# Tuning a minibinder against a Sphingomonas plasmid stabilization protein

The site on this Sphingomonas plasmid stabilization protein mixes acidic, basic and nonpolar residues across helices, a short strand and loops. Its charged and polar groups are well served by water, so a binder that covers them has to make up for the hydration they lose.

Target sequence: MSRARWTRKAQQDLAAIDEYYADLSPACADRVGDAAIAAGGFLARNPFAGPQIEGMNARTWRVGQAPYLLVYRPDADGVSILRIVHGSTDWQGMPI

Starting minibinder, 90 residues: SKVEKLVKIYKKKAKKLLNEQMDKVEKKDDEEQSKKAGAFFMQGLRFNRKVQAIAKSKLSDEEKVKLLKQTIKDFEKFAKEFRKWAKETQ

Predicted starting complex, target first:
Amino acid sequence: MSRARWTRKAQQDLAAIDEYYADLSPACADRVGDAAIAAGGFLARNPFAGPQIEGMNARTWRVGQAPYLLVYRPDADGVSILRIVHGSTDWQGMPI
Amino acid sequence: SKVEKLVKIYKKKAKKLLNEQMDKVEKKDDEEQSKKAGAFFMQGLRFNRKVQAIAKSKLSDEEKVKLLKQTIKDFEKFAKEFRKWAKETQ
């Protein structure tokens, strides 16, 4: 049994990204959200696909063509998606 | 204000549905059900966009209240649809 569990922080991150695009491009908001969810599903079936972050019990995975990364970790039933971050930010200092 | 109160009511309901969505993903074991759960979550975000757009609009507070009440009613129908799906796929 495999599934992607989205933490409250990850869901808040996705909601914040959606809010950012809401006035700029609702179509882009849909694309990023759909890509993030699809990536979570892929990771649930391939929990070790993403490279491990040095010094952390977490891995990263790129969200489609967007500049966002899922920060996630394997768990017993698939993966936990911990955060969604912009690849150009200093996200390694963010709480998980 | 009445607008702020309705937005707060919506946010509480939206957070409760989100928690129910997280609780329901356990024990589902196929990619298609995960995709459908994702579709429900994205529809929830579209409701968030609608509430935000109404609150930010140049409409009068009276018009905003009318639209927010209708949007909350529509959101509750959506939540019922999700709960029905969640039961049928358990």

Every structure and binding outcome here is computed, and none is measured. Each trial makes a mutation in the template, the best design up to that point, and is compared with it.

## 1. M42Y

M42, in the binder's second helix, rests against target G33 and I37. Replacing it with tyrosine lowers predicted affinity. The variant has no reliable pose, and M42 stays. A rigid aromatic ring may fit this surface less easily than flexible methionine does.

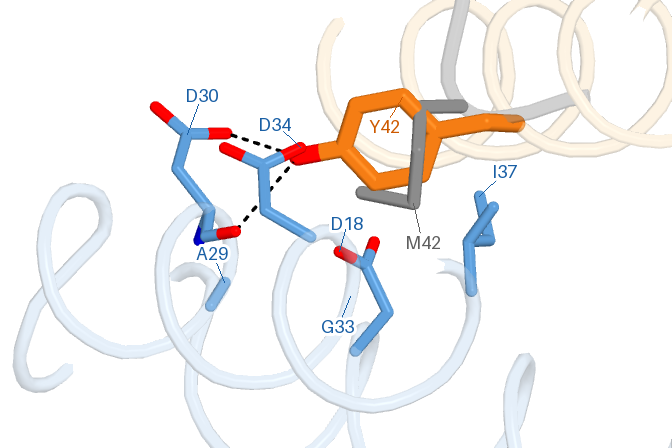
M42Y near target G33 and I37, with the old side chain gray, the new one orange and target residues blue. Each close-up shows one of several predicted models, with close polar atoms joined by dashes; the text goes by what most predictions agree on, which may be fewer bonds.

## 2. R46N

One turn along the same helix, binder R46 forms a salt bridge with target D30. With R46N, the design is predicted to underperform the template. No dependable binding geometry emerges. Asparagine is short and neutral, so the loss of the charge pair is the likely cost.

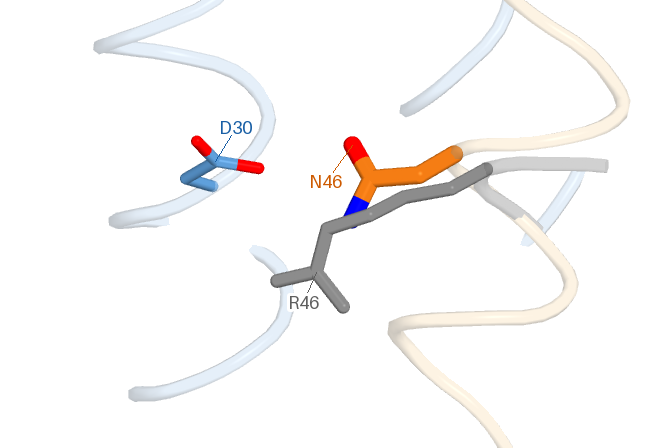
R46N beside target D30.

## 3. R46L

R46L exchanges the same partner of target D30 for a nonpolar residue. Binding is expected to fall. The binder cannot be placed with confidence, plausibly because leucine offers the aspartate neither a positive charge nor a hydrogen bond.

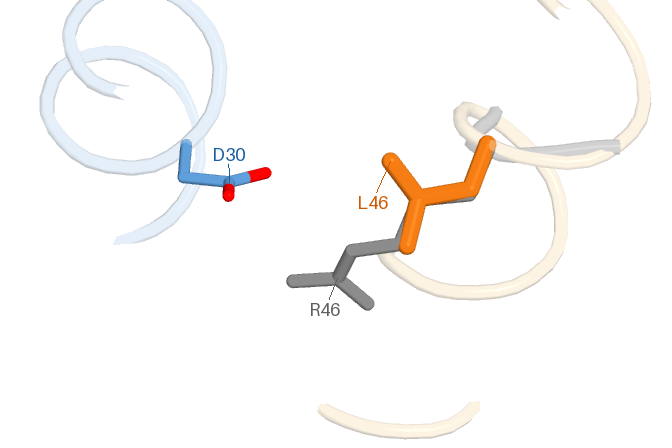
R46L laid onto the template's pose, with target D30.

## 4. R46Y

R46Y puts a large ring with a hydroxyl in place of the arginine that pairs with target D30. The computed verdict is reduced binding. The pose is again uncertain, and R46 stays. Size and hydrogen bonding ability apparently do not make up for the missing charge.

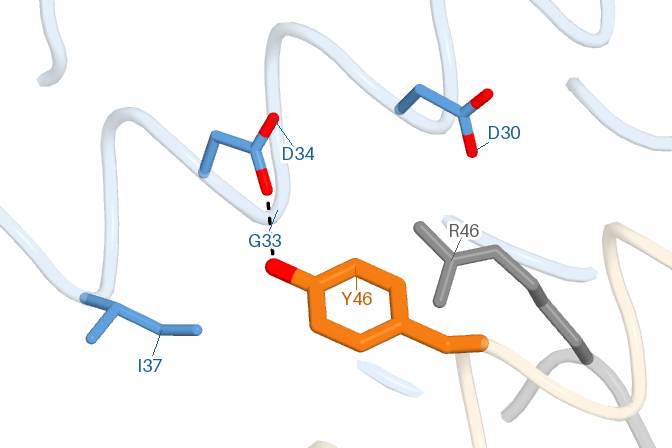
R46Y with target D30, G33, D34 and I37.

## 5. F41D

Binder F41, in the second helix, lies against target Q11 and L14. The takeaway for F41D is that modelled binding deteriorates. There is no trustworthy pose to inspect, but aspartate probably gives up the ring's packing and brings a charge close to the nonpolar leucine.

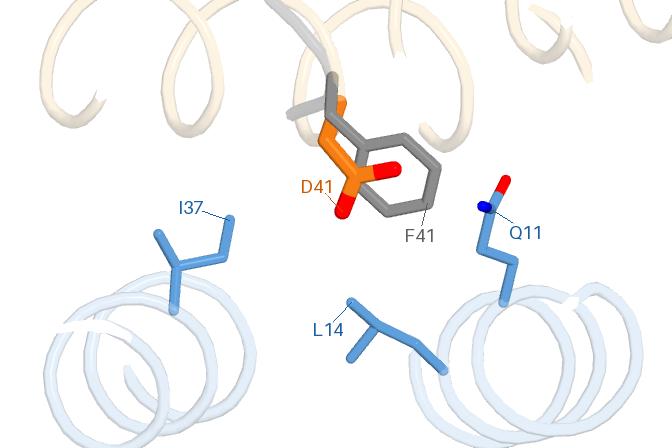
F41D laid onto the template's pose, with target Q11, L14 and I37.

## 6. K28V

K28, in the loop between the binder's first two helices, only grazes target R3. Changing it to valine raises predicted affinity greatly, and K28V enters the template.

V28 itself just brushes target R3 and A4, but hydrogen bonds appear nearby: binder E26 to the backbone of target R8, binder E31 to target S2, and binder S34 to the backbone of target A4. A compact, neutral residue may let this region settle against the target's basic N-terminal segment, which could repel lysine.

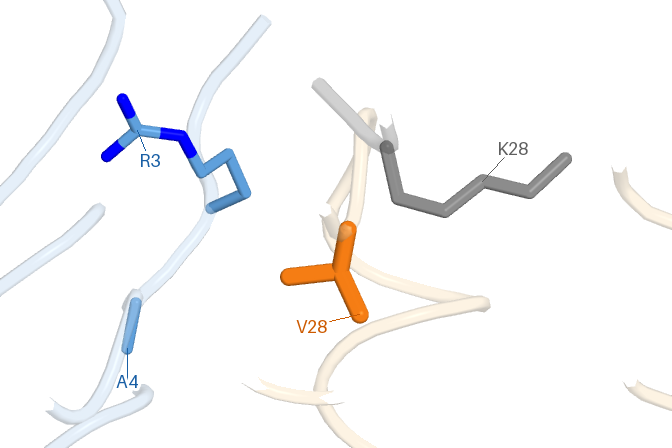
K28V near target R3 and A4, with the old binder laid onto the new pose.

## 7. R49I

Binder R49, in the second helix, forms salt bridges with target D18 and D30 and packs against D18, A22 and A29. R49I is predicted to underperform the template by a wide margin. No reliable pose remains. Isoleucine presumably lacks both the reach and the charge to link the two aspartates.

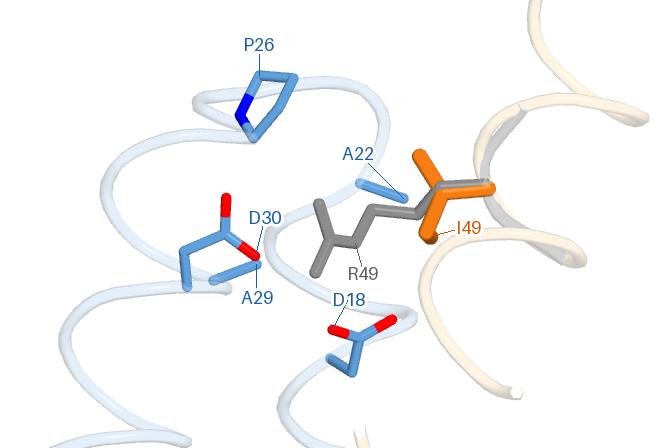
R49I laid onto the template's pose, with target D18, A22, P26, A29 and D30.

## 8. D30L

The binder's own D30 sits in the loop, in faint contact with target M1, S2 and R3. For D30L, binding is expected to fall. Leucine finds no lasting contact with the target, and the aspartate stays. It may help through attraction to the basic N-terminal segment or by shaping the loop, though such light contacts cannot settle the question.

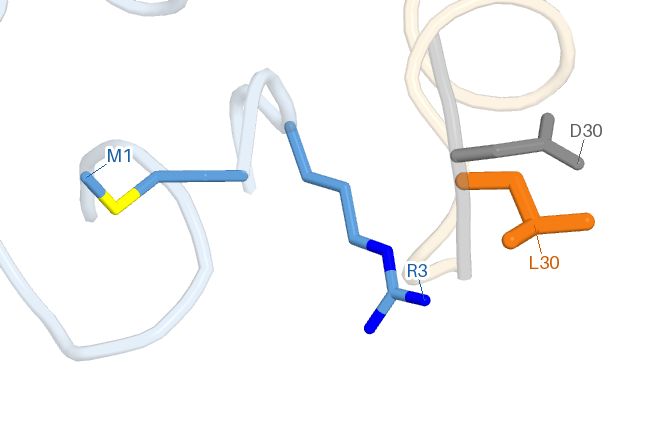
Binder mutation D30L near target M1 and R3.

## 9. V28W

V28W enlarges the binder loop residue that skims target R3 and A4. The computed verdict is sharply reduced binding, so V28 stays.

Tryptophan makes only a glancing contact with R3. Binder E31 and S34 lose their hydrogen bonds to target S2 and A4, and binder M22 no longer packs against target Q12. The bulky ring probably prevents the close approach that valine allows, which suggests that size matters here as well as charge.

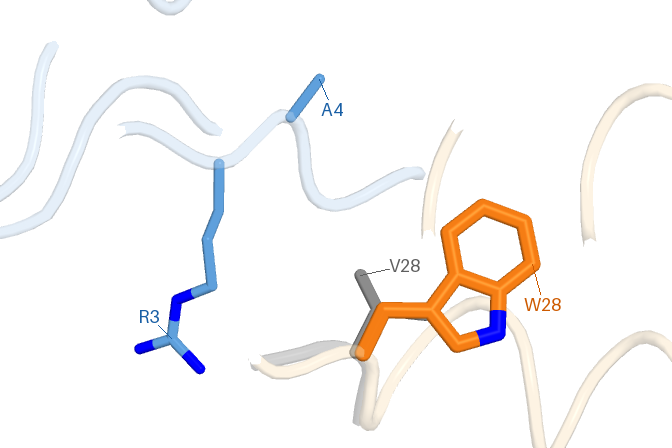
V28W beside target R3 and A4.

## 10. D29K

D29K reverses the charge of a binder loop residue that lightly touches target M1 and R3. Here predicted binding improves, and D29K joins K28V in the template.

K29 has marginal contacts with target M1, R3 and R5. Binder E26 gains a hydrogen bond from its backbone to target R5, while binder E31 loses its bond to target S2. Charge pairing does not explain a lysine being favored near arginines; a small shift in the local backbone may be responsible.

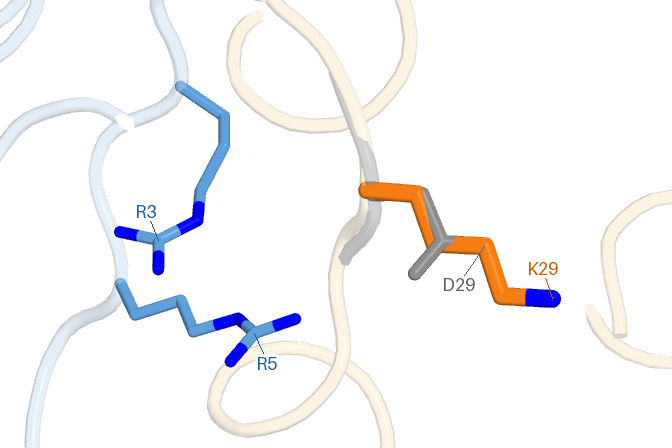
D29K near target R3 and R5.

## 11. E26L

E26, in the binder's first helix, hydrogen bonds to the backbone of target R8 and, through its own backbone, to target R5. E26L leaves predicted affinity about the same and is not carried forward. Leucine keeps the bond to R5, loses the one to R8 and packs against target T7. The new packing may offset the lost polar contact.

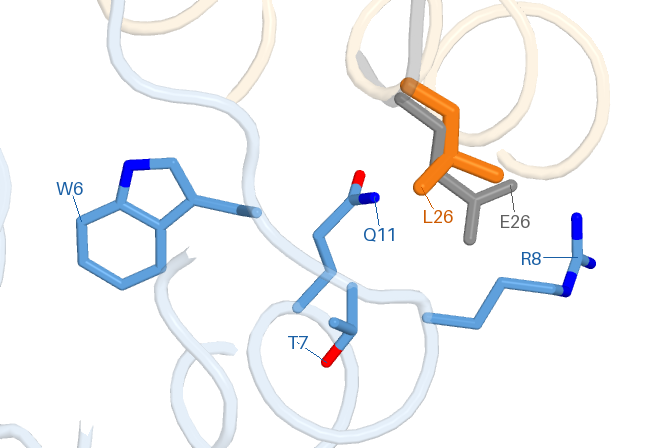
E26L with target W6, T7, R8 and Q11.

## 12. E31Y

Binder E31, early in the second helix, makes a salt bridge with target R45. E31Y is predicted to roughly match the template, which is kept. Tyrosine lies against target G41 and R45, while binder E26 loses its hydrogen bond to the backbone of target R8. This looks like an even exchange of polar contacts for packing.

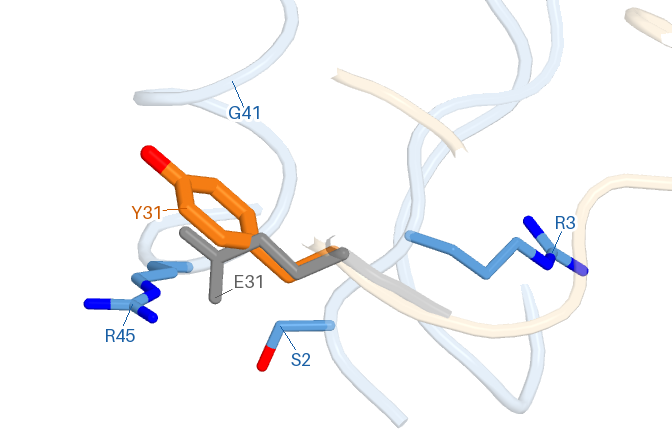
E31Y with target S2, R3, G41 and R45.

## 13. F41E

F41E replaces the binder ring that covers target Q11 and L14 with glutamate. Binding is expected to fall steeply. As with aspartate, the variant has no dependable pose. The longer acid is no remedy, which suggests that this position needs nonpolar bulk and tolerates negative charge poorly.

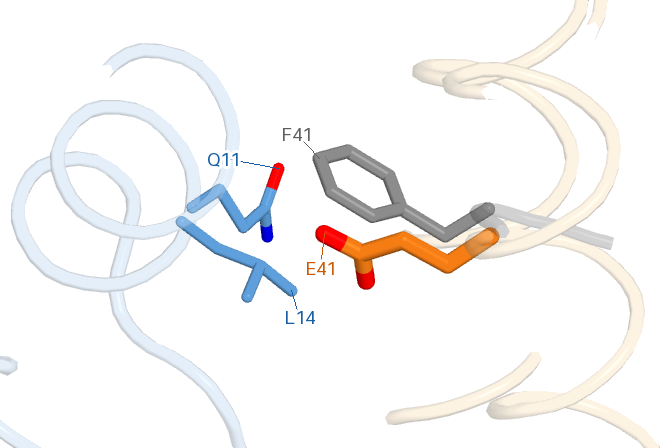
F41E beside target Q11 and L14.

## 14. V25G

V25, near the end of the binder's first helix, packs against target W6 and Q11. The computed verdict on V25G is improved binding, and the mutation is carried forward.

G25 forms a backbone-to-backbone hydrogen bond with W6. Binder E26 gains packing against target T7 and R8, though binder V28 loses a backbone hydrogen bond to target R5. Glycine usually costs helix stability, but removing the side chain here probably lets the two main chains come close enough to pair.

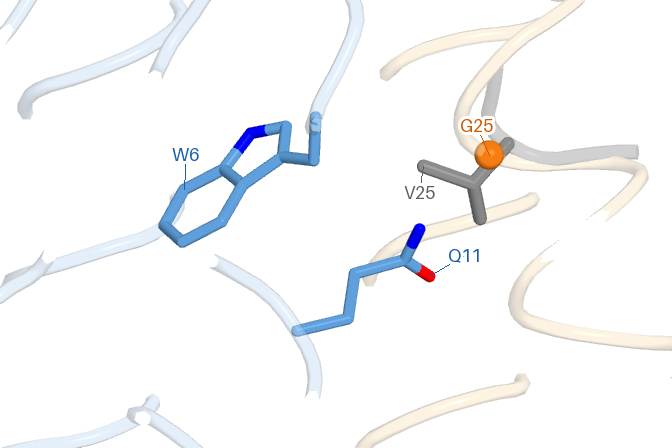
V25G beside target W6 and Q11.

## 15. D23Q

The binder's D23, in the first helix, forms a salt bridge with target R8. The takeaway for D23Q is that modelled binding holds roughly steady, and the template is unchanged. Glutamine makes no persistent target contact. The bridge seems to add little, perhaps because binder N19, M22 and E26 also engage that arginine.

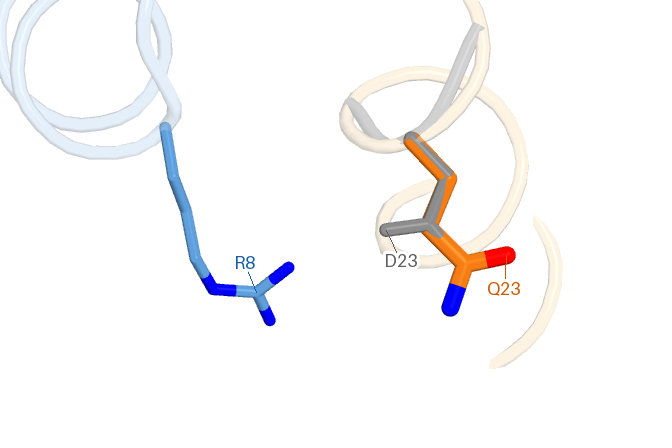
Binder mutation D23Q near target R8.

## 16. R46K

R46K swaps the binder arginine paired with target D30 for lysine. This keeps predicted affinity about level, and R46 stays. Lysine makes only slight contact with D30, yet it avoids the penalty seen with asparagine, leucine and tyrosine. Positive charge near the aspartate therefore appears to matter more than an exact salt bridge geometry.

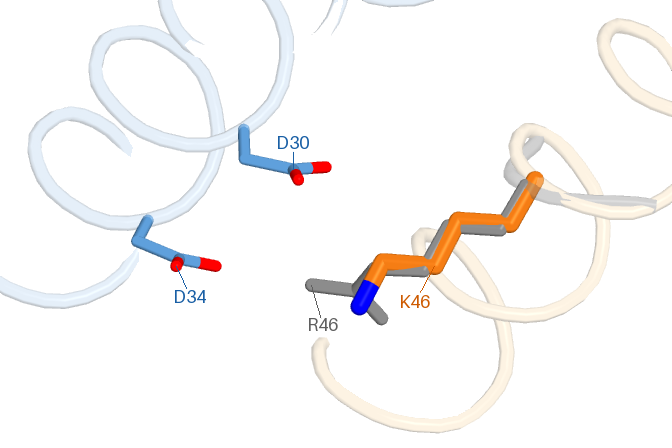
R46K with target D30 and D34.

## The best design and what the target favors

The best design is the template from trial 14. It carries V25G/K28V/D29K and is predicted to bind far better than the start, with a confidently modelled interface.

Final sequence: SKVEKLVKIYKKKAKKLLNEQMDKGEKVKDEEQSKKAGAFFMQGLRFNRKVQAIAKSKLSDEEKVKLLKQTIKDFEKFAKEFRKWAKETQ

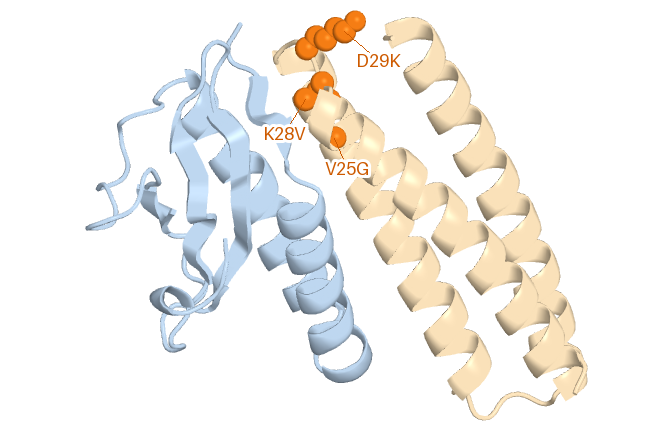
The final complex, with the target pale blue, the binder pale orange and the side chains that differ from the start as orange spheres.

The predictions favor a second binder helix that combines nonpolar packing with positive charge. Binder F41 covers target Q11 and L14, and binder M42 fits against target G33 and I37. Binder R49 spans target D18 and D30, with either arginine or lysine at position 46 adding charge nearby. Acids at 41, tyrosine at 42 and the neutral residues tried at 46 and 49 are all disfavored. Binder L45 and K56 also contact the target, but their contributions are untested.

At the target's N-terminal strand, the predictions favor small binder side chains, which seem to permit hydrogen bonds to the target backbone: glycine at 25, and valine rather than lysine or tryptophan at 28. In the binder loop, lysine is preferred to aspartate at 29, and aspartate to leucine at 30. Binder positions 23, 26 and 31 look more permissive, each accepting the one neutral replacement tried with little change in predicted binding.